# Tuning a minibinder against ribosomal protein L23A-like

The target is the 60S ribosomal protein L23A-like from Eimeriidae.

Target sequence: MAPKDRAVAKGKKGGADKVRKAQAVSKGLKKPNRSSAAKARYSVRFHRPQTLKKQRQPKAPRLSRLWTANPVPALQRNDKYRVLQQPLMTESAIKKIEETNTLVFLCDPRASKRGIREAVKETYGVAAQKINTLIRMDGKKKAYVRLTAEFDALDVANKIGII

Starting binder: MTFEELKRRARAAIANPSLSDRRRVNKAVILAIRYLRDAPPDTDYEEVRRFLYEMADRLQDPAQAARLRRMASNIVRQFERRAHQ

A model of the two together, with the target as the first chain:
Amino acid sequence: MAPKDRAVAKGKKGGADKVRKAQAVSKGLKKPNRSSAAKARYSVRFHRPQTLKKQRQPKAPRLSRLWTANPVPALQRNDKYRVLQQPLMTESAIKKIEETNTLVFLCDPRASKRGIREAVKETYGVAAQKINTLIRMDGKKKAYVRLTAEFDALDVANKIGII
Amino acid sequence: MTFEELKRRARAAIANPSLSDRRRVNKAVILAIRYLRDAPPDTDYEEVRRFLYEMADRLQDPAQAARLRRMASNIVRQFERRAHQ
């Protein structure tokens, strides 16, 4: 018996048919791996593979104050009561009422001039012509709200009781 | 300033022919505020109010006279309340 028939002895065992079977079996074994989608390599350098990027699921927001702009804010920072904190009635503020038709307020340091204008209009029903702001040494913002000519700062101050 | 100085300046403002009644009221009210800020707690607040009502009677525009009376009442009440705290 020629055991080489398993190795390479092809001339004895029905020749062409056995060779075709062996090739078909080999070819069939190679075909079952057809799902391997090997990526072409165009670089000799290793490139870090793409890994799963999980979406962040924090228990608390990174910046809690950003949530005031979202559907469930802990604190509204643009609220008119947060923007306008209190009026000032120092001697210099009274001079501004008399001389320049101007009310003086303490407001939120983060409040913009536009935010102050809207808060004054909503709270007191007056139109501002010009708003100047400064930050005091204590970190609070002082706002000089000049009213339009159709409003009198003294009348407004008296009506709201800040005299 | 003293109450007599308040009266002198307010009368001068009311009598000033170059001012409208609106500005006369504004000057009188500001003078009253300055006086009342520094006034002692035993000040006769009703006398101040009566004086401002007298000034209002001298105005020609009845709307400005009513404005001065309203402001005077409000100012005197607020300063009297603060004095009793």

Every structure and binding outcome here is a computed prediction, and none has been measured.

## The helices facing target N158 and E91

The first step is M71L, on binder helix 4, where methionine rests against target L154, D155 and N158. Would this variant bind better or worse than the starting design?

Prediction: Better. L71 keeps only the contact with N158. Elsewhere, binder R22 and N74 settle against target D152 and N158 respectively, while binder I30 leaves target L154. The less flexible leucine may be easier to seat. This design becomes the template, the best so far, on which new mutations are made.

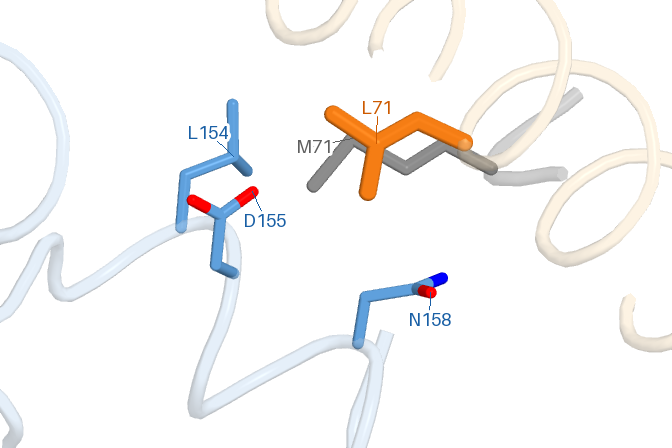
M71L beside target L154, D155 and N158, with the old side chain gray, the new one orange and target residues blue. Here and below, any dashes link polar atoms that lie close in one sampled model; the description keeps to bonds found in a majority of the models.

On binder helix 2, R34 forms salt bridges with target E91 and E98. Does R34L gain or lose affinity compared with the template?

Prediction: It gains affinity. L34 lies against target E91, I94 and K95, whose side-chain carbons probably suit a nonpolar neighbor. Binder R37 loses its salt bridge to E91, but binder R23 and K27 now engage target E98, and binder I30 reaches target I97. R34L joins the template.

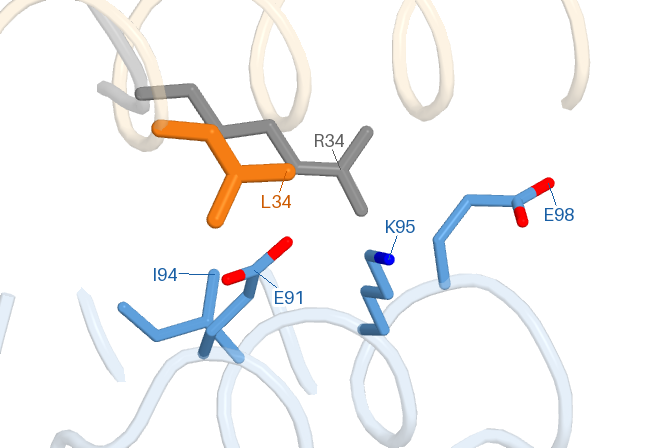
R34L with target E91, I94, K95 and E98.

In this template, binder L71 touches both L154 and N158 of the target. Would you expect L71F to loosen the binder's hold?

Prediction: No, the hold is about the same. Phenylalanine meets the same partners, although binder R67 stops packing against target D155. The site seems to accept a ring without rewarding the extra bulk, and leucine stays.

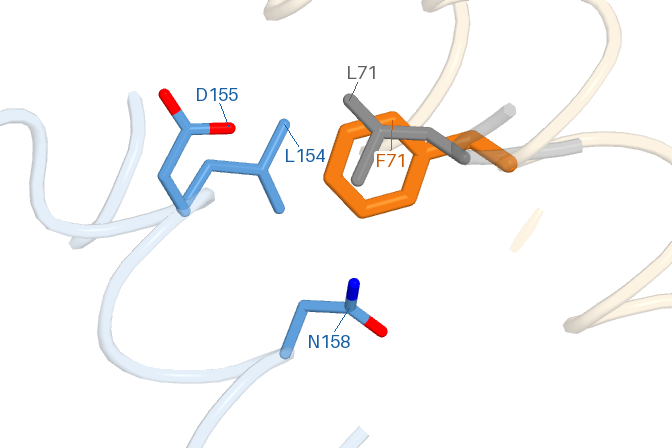
L71F with target L154, D155 and N158.

## Helix 2 near target E98 and D152

Binder R23 makes a salt bridge with target E98. Does the R23W variant bind more tightly or more loosely than the template?

Prediction: Far more loosely. The complex cannot be modelled reliably, so the tryptophan's contacts are unknown. Replacing a flexible, positive partner for E98 with a bulky, neutral ring is a plausible cause. The template keeps R23.

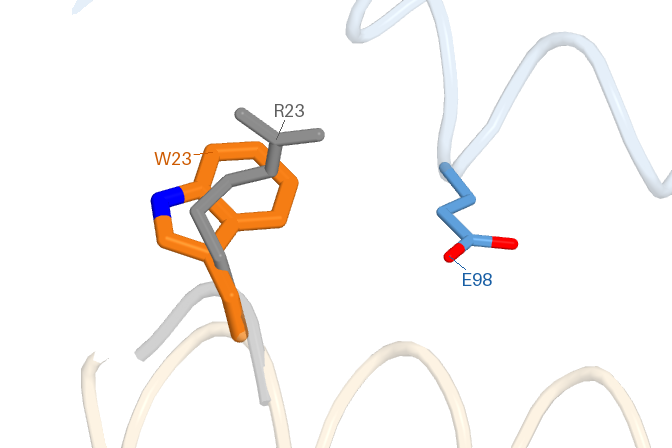
R23W with target E98.

A turn along the helix, binder N26 hydrogen-bonds to target D152 and leans on target L154. Is N26R likely to hurt the interaction?

Prediction: Yes, badly. Arginine still touches L154 but abandons D152, instead lying against target E98 and bonding to its backbone. Binder R23 loses its salt bridge to E98, and binder L34 loses target I94 and K95. Giving up D152 and intruding on E98 may disturb the fit along the helix. The mutation is dropped.

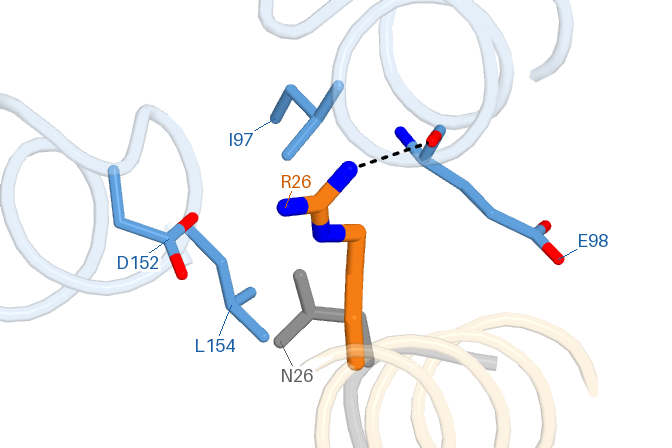
N26R with target I97, E98, D152 and L154.

Binder K27 lies along target E98 and pairs with its charge. Does K27L undermine what the template already does well?

Prediction: Yes, severely. Leucine still touches E98 but cannot form a salt bridge, and binder L71 slips off target L154. Contact alone appears to be a poor substitute for a positive charge here, so K27 stays.

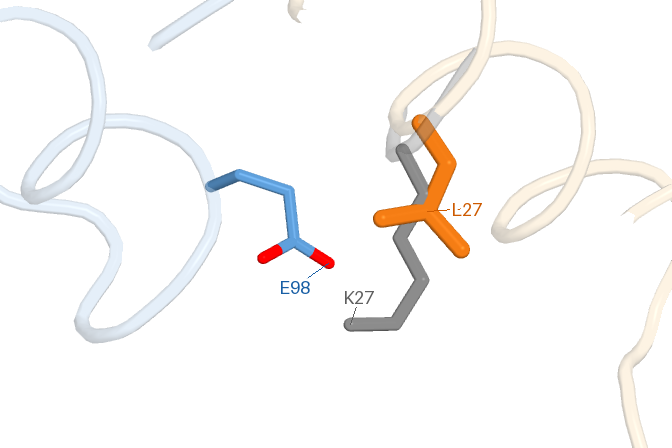
K27L with target E98.

## The target's C-terminal end and its I94 patch

On binder helix 4, R82 hydrogen-bonds to the backbone of I163, the target's last residue. Would R82A bind better or worse than the template?

Prediction: Neither; about the same. Alanine makes no lasting contact with the target, which suggests that this bond near the binder's end contributes little. The template is unchanged.

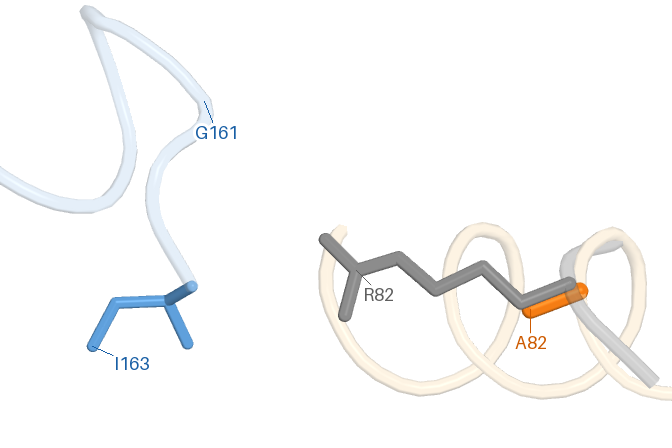
R82A with target G161 and I163.

Back on helix 2, binder L34 sits against target E91, I94 and K95. Does L34F gain or lose affinity?

Prediction: It loses affinity. The ring keeps those partners, but binder I30 parts from target I97 and E98, and binder I33 from target I94. Since leucine also outperforms arginine, the likely preference is for a nonpolar side chain compact enough to let its neighbors pack. L34 stays.

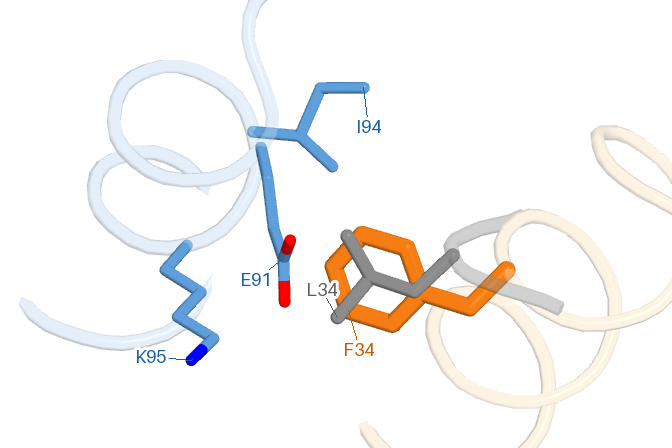
L34F with target E91, I94 and K95.

Binder Q78, on helix 4, only grazes target N158 and I163. Would you expect Q78R to loosen the hold?

Prediction: No, it tightens it. Arginine hydrogen-bonds to both the side chain and the backbone of N158. Its longer reach and donor-rich tip probably turn a glancing contact into a well-defined one. Q78R is carried forward with M71L and R34L.

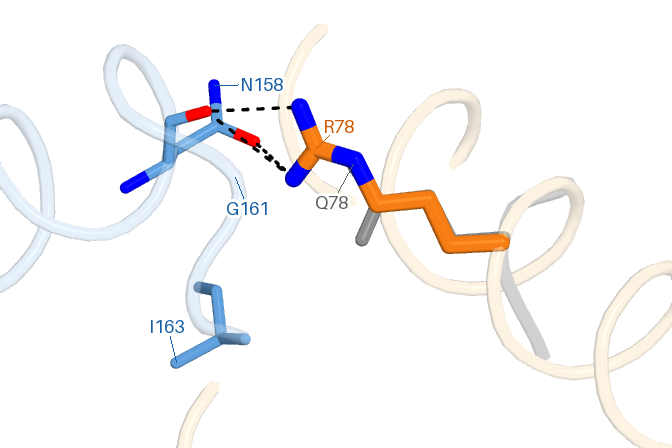
Q78R with target N158, G161 and I163.

Next door, binder F79 just brushes target I163. Does F79L bind more tightly or more loosely than the new template?

Prediction: Neither; it binds about as well. Leucine has no consistent target contact, while binder R78 picks up a hydrogen bond to the I163 backbone. The ring may matter little, or the new bond may offset its loss. The template keeps F79.

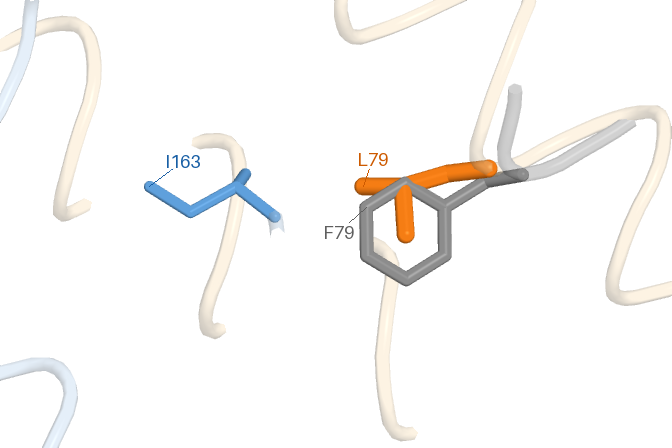
F79L with target I163.

## Along helix 2, with a visit to helix 1

This step returns to binder R23 and its salt bridge with target E98. Is R23Y likely to hurt the interaction?

Prediction: Yes, it likely does. Tyrosine makes only faint contact with E98. Both aromatic replacements fare worse than arginine, pointing to the lost charge pairing as a shared cause. R23 remains.

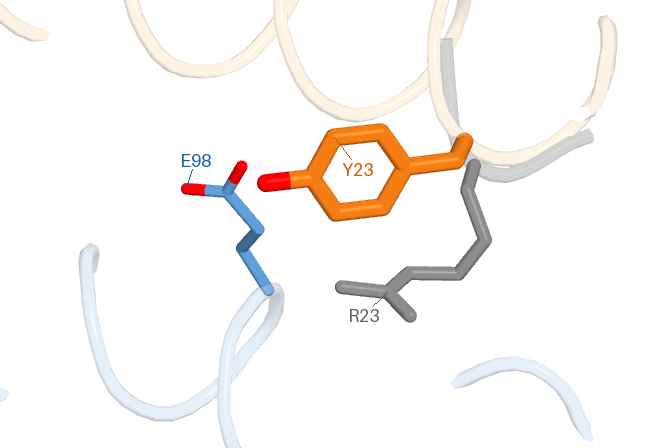
R23Y with target E98.

Binder K7 sits on helix 1 and has no regular contact with the target. Does K7M undermine the template?

Prediction: No, it keeps pace. Methionine does not engage the target either, which is presumably why the swap is neutral. It is not adopted.

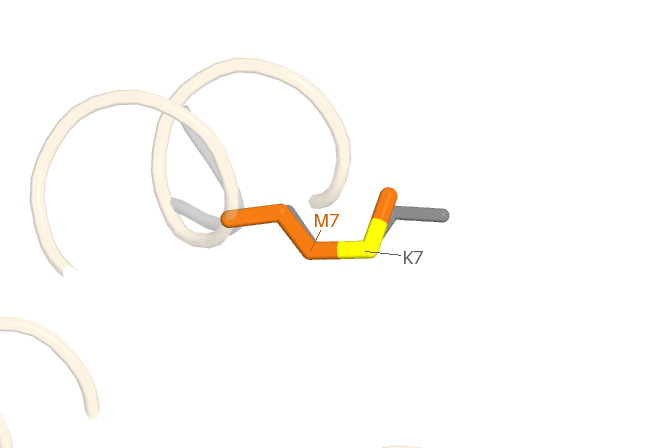
K7M, with no target residue close enough to be drawn.

Binder R37, on helix 2, now only skims target M89, T90, E91 and I94. Would R37M bind better or worse than the template?

Prediction: About the same. Methionine settles against E91, and binder R82 loses its bond to the backbone of target I163. With its salt bridge gone since R34L, R37 probably has little left to lose. The template stands.

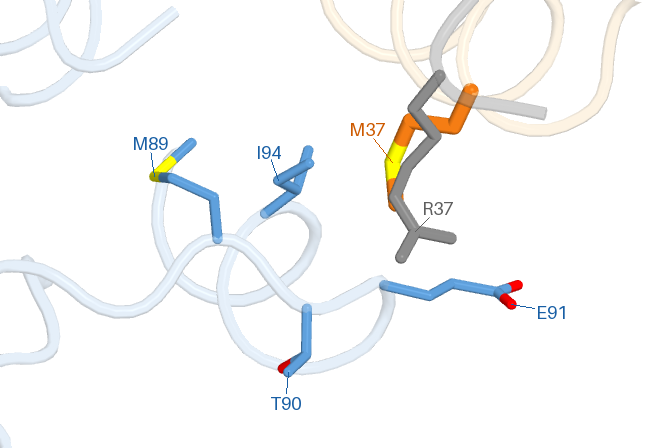
R37M with target M89, T90, E91 and I94.

Near the start of helix 2, binder R22 forms a salt bridge with target D152. Does R22T gain or lose affinity?

Prediction: Neither; affinity is roughly conserved. Threonine hardly reaches D152, so this bridge looks dispensable, perhaps because binder N26 and R67 also engage that aspartate. The mutation is not carried forward.

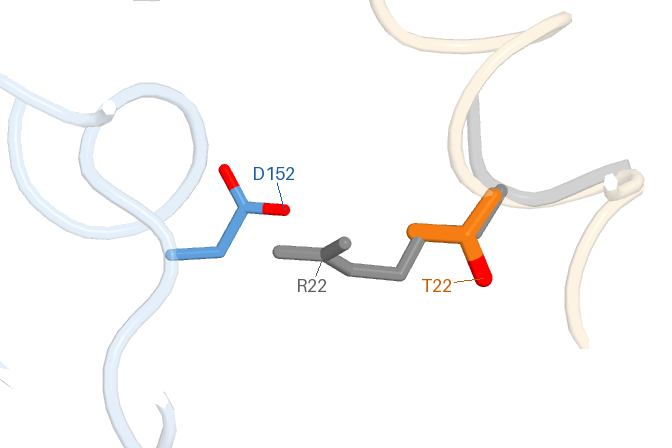
R22T with target D152.

Binder N26 still hydrogen-bonds to target D152 and rests on target L154. Would you expect N26V to loosen the hold?

Prediction: Yes, by a wide margin. Valine touches target L154 and E98, but its side chain cannot hydrogen-bond to D152. Binder R37 gains contact with target I94, yet binder R23 loses its salt bridge to E98, and binder I30 and L34 come away from target E98 and K95 respectively. Arginine and valine are very different but cause similar damage, suggesting that the asparagine's bond helps position helix 2. N26 stays.

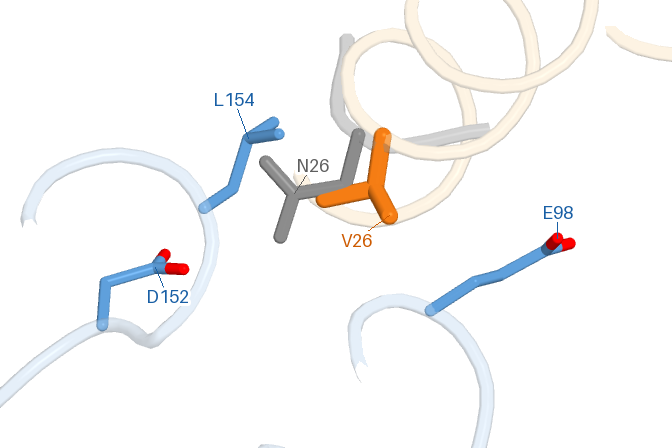
N26V with target E98, D152 and L154.

## The interface as a whole

The best design is M71L+R34L+Q78R. It is predicted to bind far better than the starting design, and its interface is modelled with confidence.

Final binder: MTFEELKRRARAAIANPSLSDRRRVNKAVILAILYLRDAPPDTDYEEVRRFLYEMADRLQDPAQAARLRRLASNIVRRFERRAHQ

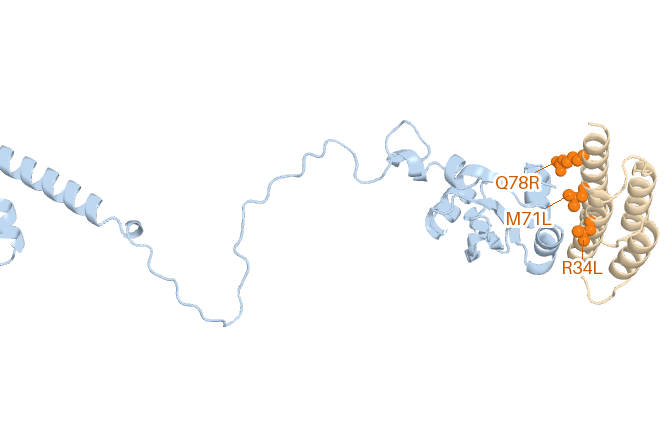
The final complex, with the target pale blue, the binder pale orange and the side chains that differ from the start as orange spheres.

The predictions favor a nonpolar center bordered by well-placed polar groups, all on binder helices 2 and 4. Leucine suits binder position 34, facing target E91, I94 and K95, while leucine or phenylalanine serves at 71, by target L154 and N158. Binder V29, I30, I33 and I75 cover target L154, I94, I97 and I163, and binder R67 pairs with target D152 and D155, though no step tests these positions.

Among the binder's polar residues, the predictions favor positive charges at 23 and 27 for target E98, asparagine at 26 for target D152, and arginine at 78 for target N158. Binder positions 7, 22, 37, 79 and 82 each tolerate the mutation tried, so not every modelled salt bridge or hydrogen bond is essential. The changes to avoid, on these predictions, are aromatic rings at 23 or 34, removing the charge at 27, and giving up the hydrogen bond from position 26 to target D152.